# Fitting a nanobody to a GYD domain protein

How does one set of loops grip a helix, a stretch of strand and the loop between them? Such a site mixes oily side chains with charges and backbone groups, and any polar group taken out of water needs a new partner. Our target is a GYD domain-containing protein from Candidatus Lokiarchaeota archaeon, and our binder is a 124-residue nanobody.

Target sequence: MAYVVCMGSFPSHVGREVGKTFLKLEKLPDFVKTEHVFNTAAGDYIFFSIYKIEDESKYFEGLKAITKRYSGYMDIAGYKYTLYPVLEAKDALSMIGLG

Starting binder: QVQLQESGGGLEQAGDSLRLSCAASGLTFYNYMVGWFRQAPGKEREFVAYILSSIGFTYYTNSVKGRFTISRDNAKNTVYLQMNSLKPEDTAVYYCARSADAPRPEDPSYYDYWGQGTQVTVSS

Backbone model:
Amino acid sequence: MAYVVCMGSFPSHVGREVGKTFLKLEKLPDFVKTEHVFNTAAGDYIFFSIYKIEDESKYFEGLKAITKRYSGYMDIAGYKYTLYPVLEAKDALSMIGLG
Amino acid sequence: QVQLQESGGGLEQAGDSLRLSCAASGLTFYNYMVGWFRQAPGKEREFVAYILSSIGFTYYTNSVKGRFTISRDNAKNTVYLQMNSLKPEDTAVYYCARSADAPRPEDPSYYDYWGQGTQVTVSS
């Protein structure tokens, strides 16, 4: 399993535009699952989305599909996102000899 | 036990109003997408309305725009469908459903959890 986290934000006044853009997104490939979506309102809307790429051999294909999903928001002023490749803590600790 | 339970259905006359509720146990509606669907006798299940919980964005099928309103109460873990100006064509079993990611809200295959349904009957 491989995970990609998206963290981002947008001004609350563009929320309707964000919602309309969401309705135009392409379906993710079957091997990419949206595991969790979290958000909070703290002036802006702040969001965290966790994606699972169920086939590690297709990691780059999965990453491209996730990235393309966010390109649909490029014209929305103030929309920001960052994709993070992440490891589960167990695996990260293993890499440095603590696991 | 994960359960969605609709309530508030009944027999109404054309022009009346009715409010449906969908309560969840064992799961949360917060940060999720919730949809209402309906199925009339002899027809396929059709999309009615949904709410994108992260931003409060709502979307309705054309036949209910201006008459129906979807809303939520996060403290009660409940989603509502206020149905005004009811028509005989609104007669159906109404279902609520939840999804983490439904960019095609009218496609029922995106929804992971479904309620049992509540009957709404509108006589002319």

Numbering runs sequentially along each chain, without an antibody scheme, and CDR1 to CDR3 are the binder's recognition loops. All structures and binding outcomes here are computational estimates, and none has been measured. Every swap is made in the binder, on the running best.

## 1. Pro105Ile/Tyr110Phe

Problem: Up, down or flat: predicted binding after Pro105Ile/Tyr110Phe in CDR3?

Solution: Down. Neither this variant nor the start can be placed reliably on the target, so contacts cannot explain the difference. The start remains the running best.

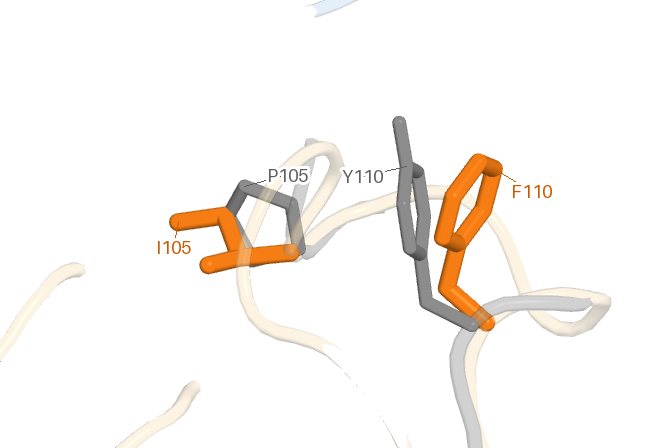
Pro105Ile/Tyr110Phe, with the old binder laid onto the new pose, old side chains gray and new ones orange; target residues, blue in close-ups, are too distant to appear here. In every panel, a dashed line is a polar contact in that particular model; the text counts only contacts that most of the models share.

## 2. Ser54Phe

Problem: Would we predict weaker binding with Ser54Phe in CDR2?

Solution: No, better binding is predicted. The binder now has a credible pose, with Phe54 against target Asn39, Thr40 and Tyr45. A broad ring plausibly covers this strand surface as a small hydroxyl cannot. We keep the swap.

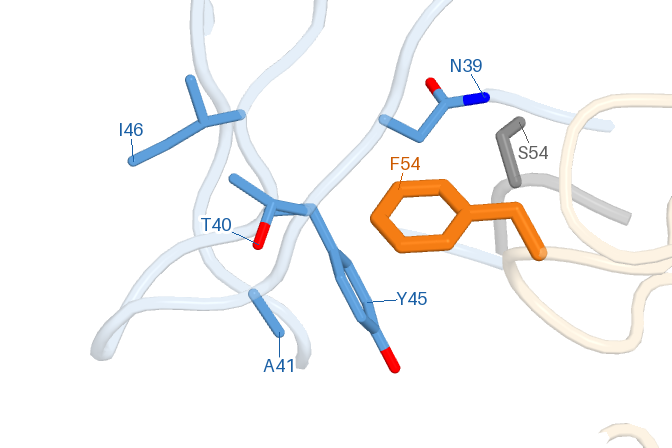
Ser54Phe beside target Asn39, Thr40, Ala41, Tyr45 and Ile46.

## 3. Tyr30Asn

Problem: Classify Tyr30Asn in CDR1: is it predicted to be affinity-enhancing, affinity-reducing or neutral?

Solution: Neutral. Binder Tyr30 rests on target Asn39, which the shorter asparagine only grazes. That packing apparently contributes little, and the running best stands.

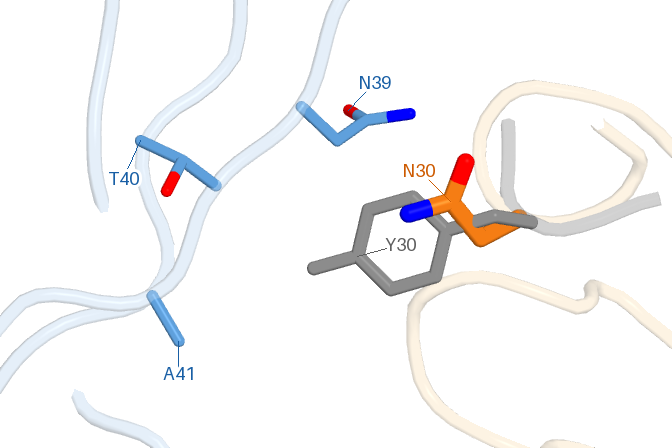
Tyr30Asn near target Asn39, Thr40 and Ala41.

## 4. Phe57Tyr/Ala102Trp

Problem: A colleague expects Phe57Tyr/Ala102Trp, in CDR2 and CDR3, to bind more poorly than the running best. Do you agree?

Solution: Yes, predicted binding is far poorer, and the pose becomes uncertain. Binder Phe57 lies along the target helix at Arg16, Gly19, Lys20 and Leu23, while Ala102 just reaches target Phe22. A buried hydroxyl or an oversized indole could be responsible, but this pair cannot tell us which. Neither is kept.

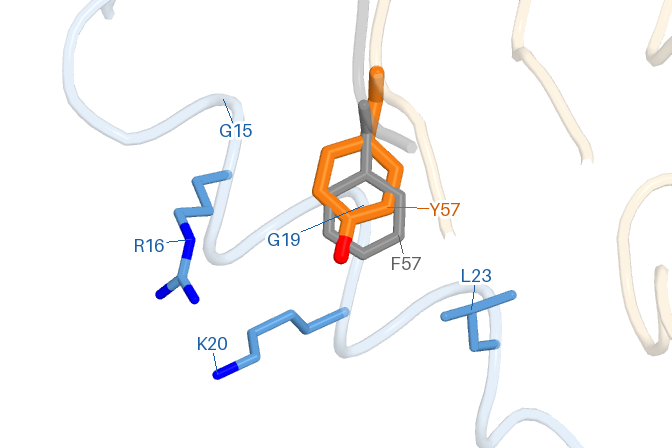
Phe57Tyr with target Gly15, Arg16, Gly19, Lys20 and Leu23.

## 5. Tyr50Phe

Problem: Does Tyr50Phe in CDR2 send predicted binding up, send it down or leave it flat?

Solution: Up. Either ring only brushes target Phe22 and Leu23, so the contacts do not explain the gain. Perhaps shedding a hydroxyl near these oily residues lowers the cost of excluding water. Phe50 joins the running best.

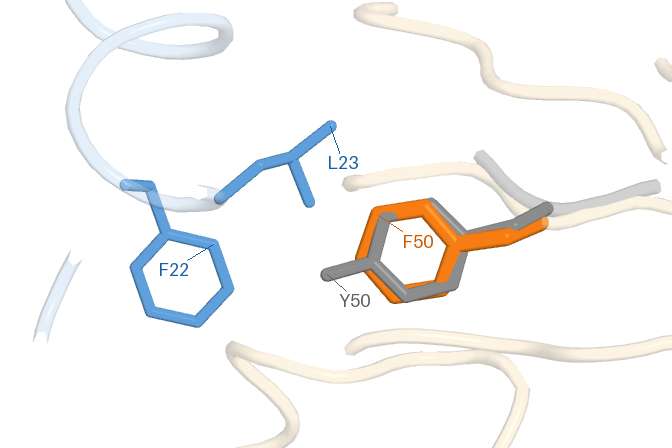
Tyr50Phe beside target Phe22 and Leu23.

## 6. Arg104Glu

Problem: Should we expect Arg104Glu in CDR3 to bind less well than the running best?

Solution: Yes, much weaker binding is expected. Binder Arg104 hydrogen-bonds to the backbone of target Leu23 and Leu25, whereas glutamate finds no lasting partner. Binder Pro103 also leaves target Phe22, and new packing by binder Asn31, Phe50 and Leu52 does not compensate. A negative charge probably sits badly near backbone carbonyl oxygens. Arg104 stays.

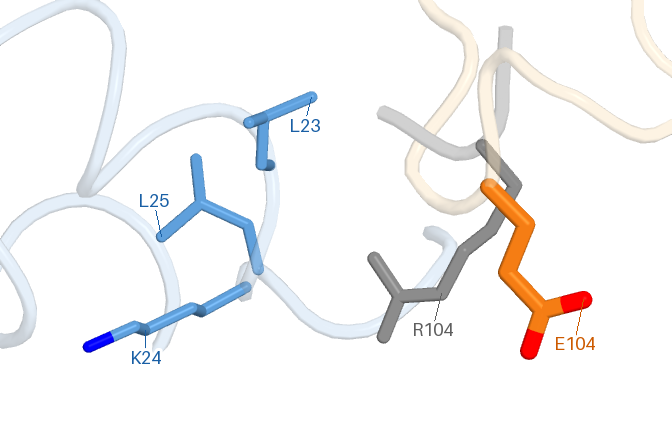
Arg104Glu near target Leu23, Lys24 and Leu25.

## 7. Ala102Met

Problem: Is Ala102Met in CDR3 modelled as affinity-enhancing, affinity-reducing or neutral?

Solution: Strongly affinity-reducing, by prediction. Methionine, like alanine, only skims target Phe22. Some neighbors gain contacts, but binder Ala100 and Pro103 lose their packing, and Arg104 loses its bond to target Leu23. Extra bulk here seems to displace the loop, so we retain alanine.

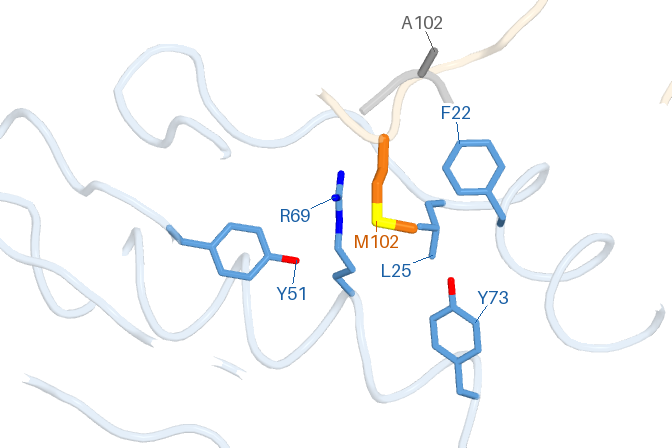
Ala102Met among target Phe22, Leu25, Tyr51, Arg69 and Tyr73.

## 8. Ile55Phe

Problem: My colleague expects Ile55Phe in CDR2 to weaken binding. What is your opinion?

Solution: The prediction agrees. Both side chains meet target Phe10, Gly15 and Tyr45, but with the ring, binder Tyr30, Asn31 and Ala100 lose packing along the target strand, despite gains at binder Leu52 and Asp101. The larger residue may shift how the binder sits. Ile55 stays.

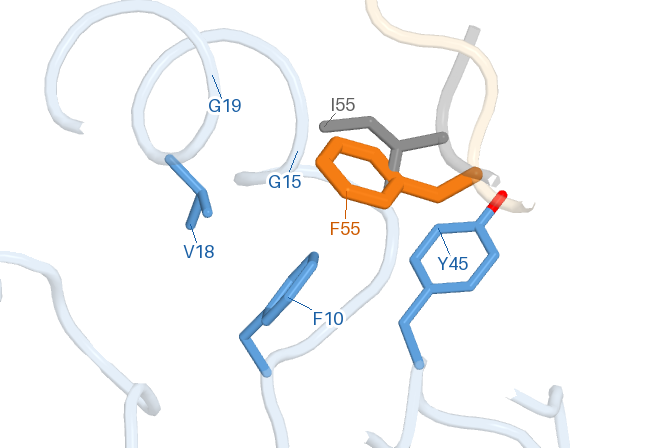
Ile55Phe with target Phe10, Gly15, Val18, Gly19 and Tyr45.

## 9. Met33Trp

Problem: Up, down or flat: computed binding after Met33Trp in CDR1?

Solution: Far down. Binder Met33 presses against target Phe22, and with tryptophan no dependable pose emerges. A flexible chain probably fits where a rigid double ring cannot. We discard the swap.

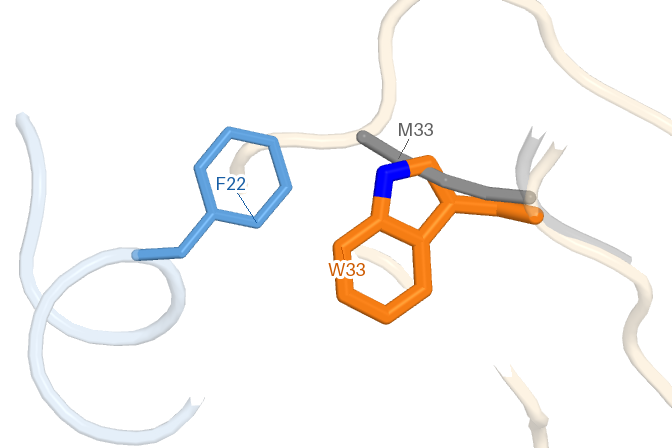
Met33Trp beside target Phe22.

## 10. Ala100Leu

Problem: Would you expect Ala100Leu in CDR3 to weaken binding?

Solution: No, stronger binding is predicted. Alanine reaches only target Thr34, while leucine extends to Glu35 and Val37 as well, and binder Leu52 settles against target Phe22. The longer branched chain likely fills spare room over the strand. We carry Leu100 forward.

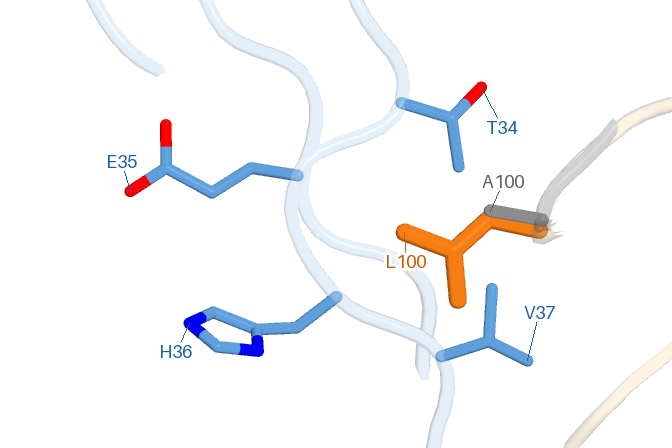
Ala100Leu along target Thr34, Glu35, His36 and Val37.

## 11. Phe54Ser

Problem: Classify the predicted effect of Phe54Ser, a reversion in CDR2: enhancing, reducing or neutral?

Solution: It reduces predicted affinity. In the running best, Phe54 covers target Asn39, Thr40, Tyr45 and Ile46, of which serine holds only Asn39. Binder Asn31 also slips off target Val37. This supports the ring's role as an anchor, and we keep it.

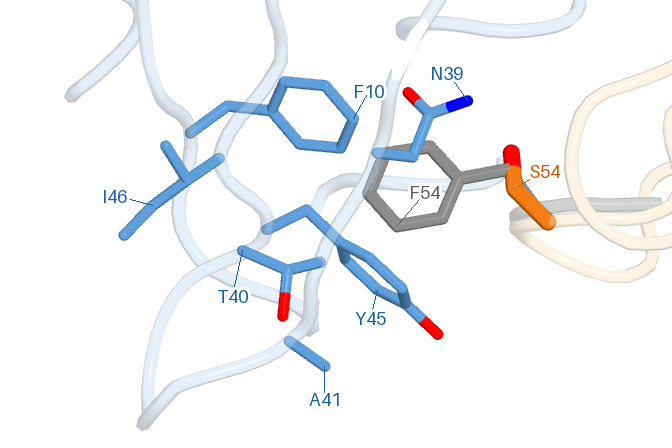
Phe54Ser with target Phe10, Asn39, Thr40, Tyr45 and Ile46.

## 12. Phe54Ser/Arg104Gly

Problem: Is it true, as a colleague suspects, that Phe54Ser/Arg104Gly is predicted to bind more poorly than the running best?

Solution: Yes, according to the prediction. Serine again keeps only target Asn39, and glycine gives up the CDR3 bonds to target Leu23 and Leu25. Since Phe54Ser already loses ground alone, we cannot assign glycine a cost. Both swaps are dropped.

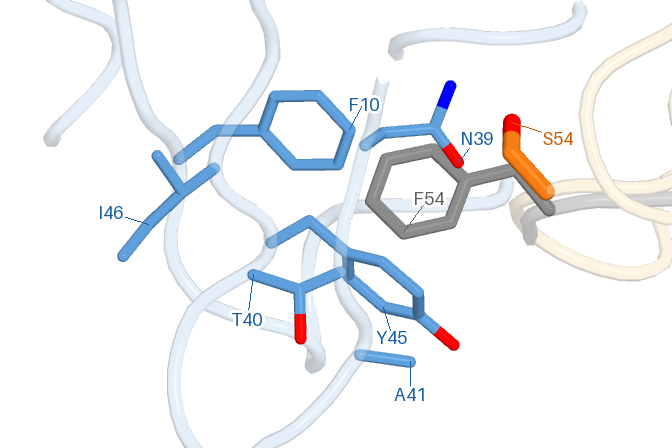
Phe54Ser near target Asn39, Thr40, Ala41, Tyr45 and Ile46.

## 13. Leu100Phe

Problem: After Leu100Phe in CDR3, is modelled binding up, down or flat?

Solution: Down. The ring keeps target Glu35 and Val37 but trades Thr34 for His36. Binder Asp101 gains a hydrogen bond to target Thr34, while binder Asn31 loses its packing against target Val37 and its bond to Asn39. Leucine seems to fit this stretch without unsettling CDR1, and it stays.

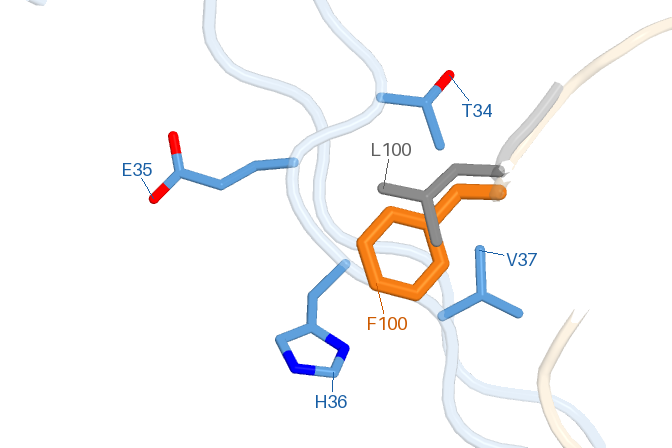
Leu100Phe along target Thr34, Glu35, His36 and Val37.

## 14. Asp101Ala

Problem: Would one expect Asp101Ala in CDR3 to bind less well than the running best?

Solution: Yes, far weaker binding is expected. Binder Asp101 lies against target Thr34 and forms a salt bridge with target Arg69. Alanine cannot pair with that charge, and the pose is no longer reliable, which suggests the bridge helps locate the loop. We retain aspartate.

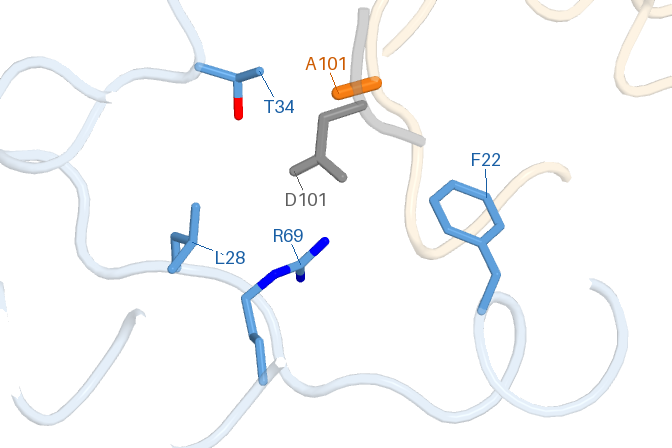
Asp101Ala among target Phe22, Leu28, Thr34 and Arg69.

## 15. Tyr59Asp/Asp101Ser

Problem: How would you class the predicted effect of Tyr59Asp/Asp101Ser, in CDR2 and CDR3: affinity-enhancing, affinity-reducing or neutral?

Solution: It is predicted to reduce affinity greatly, leaving no trustworthy pose. One swap replaces a ring resting on oily target Leu23 with a charge, and the other removes the partner of target Arg69. Losing the bridge might suffice, given Asp101Ala, so the share due to Tyr59Asp is unknown. Neither is adopted.

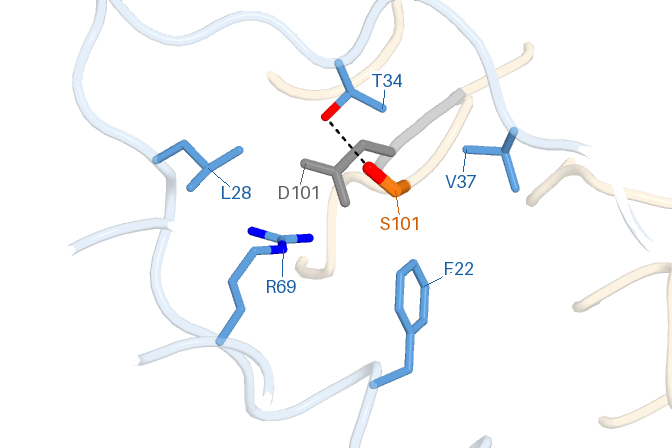
Asp101Ser with target Phe22, Leu28, Thr34, Val37 and Arg69.

## 16. Leu52Val

Problem: A colleague expects Leu52Val in CDR2 to make for poorer binding. Would you agree?

Solution: No, predicted binding is comparable. The shorter valine loses leucine's contact with target Phe22, and binder Ile55 lifts off target Gly15. Neither contact appears essential, but with no gain, the running best stands.

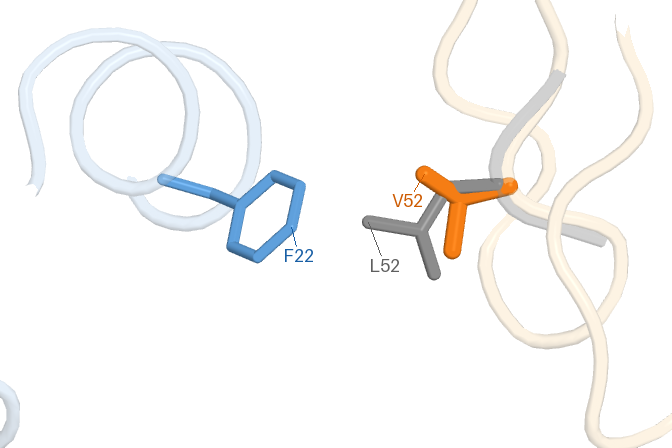
Leu52Val near target Phe22.

## 17. Leu52Ile/Arg104Gln

Problem: Up, down or flat: predicted binding after Leu52Ile/Arg104Gln, in CDR2 and CDR3?

Solution: Up. Isoleucine still meets target Phe22, and glutamine keeps the backbone bond to target Leu25, though not Leu23. Binder Asp101 gains a hydrogen bond to target Thr34, while binder Asn31 and Ile55 release target Val37 and Gly15, respectively. The different branching may fit better, or a neutral donor may suit a loop flanked by lysines. We cannot separate the two, and both go forward.

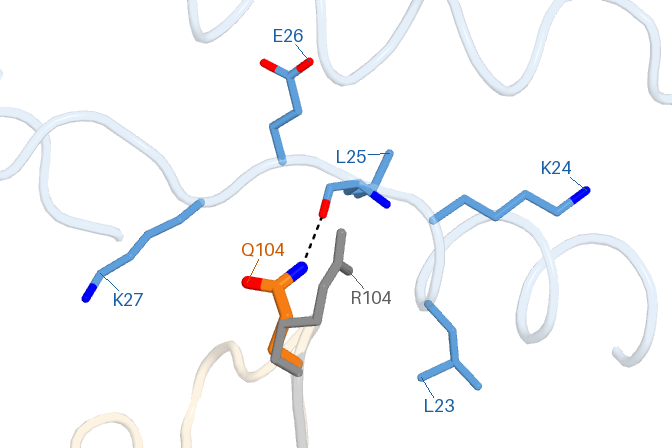
Arg104Gln beside target Leu23, Lys24, Leu25, Glu26 and Lys27.

## 18. Tyr30Asn

Problem: On this running best, is weaker binding expected from Tyr30Asn in CDR1?

Solution: No, comparable binding is predicted. Packing against target Asn39 again dwindles to a light touch, so the ring looks dispensable in this background too. The swap is not adopted.

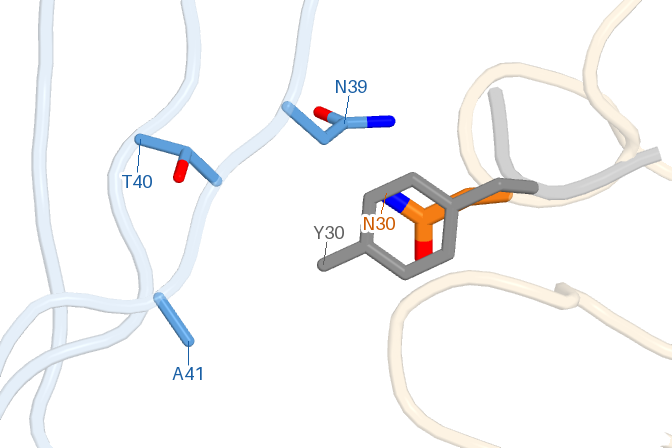
Tyr30Asn with target Asn39, Thr40 and Ala41.

## 19. Gln104Leu/Tyr110Glu

Problem: Classify Gln104Leu/Tyr110Glu in CDR3: does it enhance computed affinity, reduce it or prove neutral?

Solution: Neutral. Leucine forfeits the backbone bond to target Leu25 and only grazes target Lys27. Glutamate preserves tyrosine's packing against that lysine and adds a salt bridge. Binder Asn31 gains a hold on target Val37, while binder Asp101 lets go of target Thr34. Gains and losses may cancel, and the running best stands.

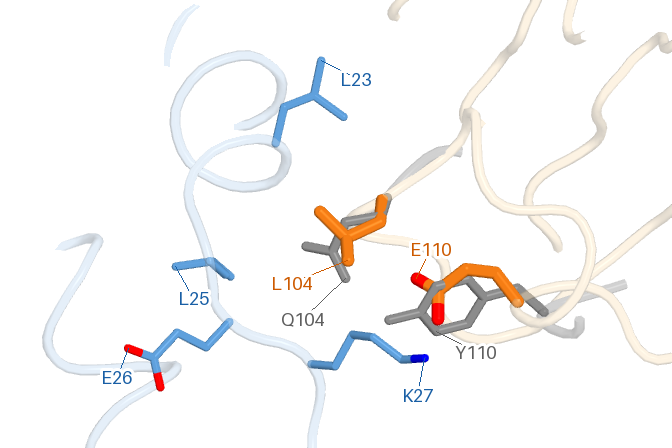
Gln104Leu/Tyr110Glu near target Leu23, Leu25, Glu26 and Lys27.

## What this target wants

The overall best carries Tyr50Phe/Leu52Ile/Ser54Phe/Ala100Leu/Arg104Gln. It is predicted to bind far better than the start, and its interface is modelled with confidence.

Final binder: QVQLQESGGGLEQAGDSLRLSCAASGLTFYNYMVGWFRQAPGKEREFVAFIISFIGFTYYTNSVKGRFTISRDNAKNTVYLQMNSLKPEDTAVYYCARSLDAPQPEDPSYYDYWGQGTQVTVSS

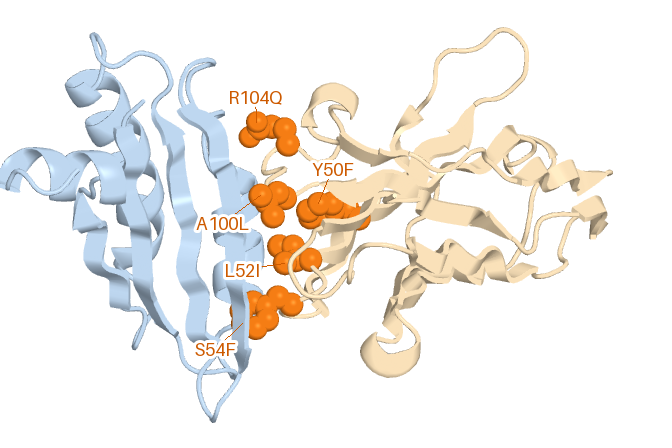
The whole final complex, target pale blue and binder pale orange, with side chains that differ from the start as orange spheres.

Along the target's strands, the predictions favor hydrophobic side chains sized to their places: phenylalanine at binder position 54 over target Asn39, Thr40 and Tyr45, isoleucine at 55 against target Phe10 and Tyr45, and leucine at 100 on target Val37. Binder Asn31 adds hydrogen bonds to target Asn39, while binder position 30 can do without its ring.

On the helix around target Phe22 and Leu23, they favor a largely nonpolar cover, supplied by binder Met33, Ile52, Phe57, Tyr59, Pro103 and Pro105, though most of these are not tested singly. Nearby, binder position 50 does better with phenylalanine than with tyrosine.

Among polar contacts, they favor aspartate at binder position 101, paired with target Arg69. Glutamine at 104 offers a hydrogen bond to the target backbone, although its benefit is seen only alongside Ile52, and the bond can be spared when Leu104 comes with Glu110.

The predictions argue against glutamate at binder position 104, removing the acid at 101 and shrinking 54 to serine. They also disfavor bulk where room seems scarce: tryptophan at 33, phenylalanine at 55 or 100, and a long side chain in place of Ala102.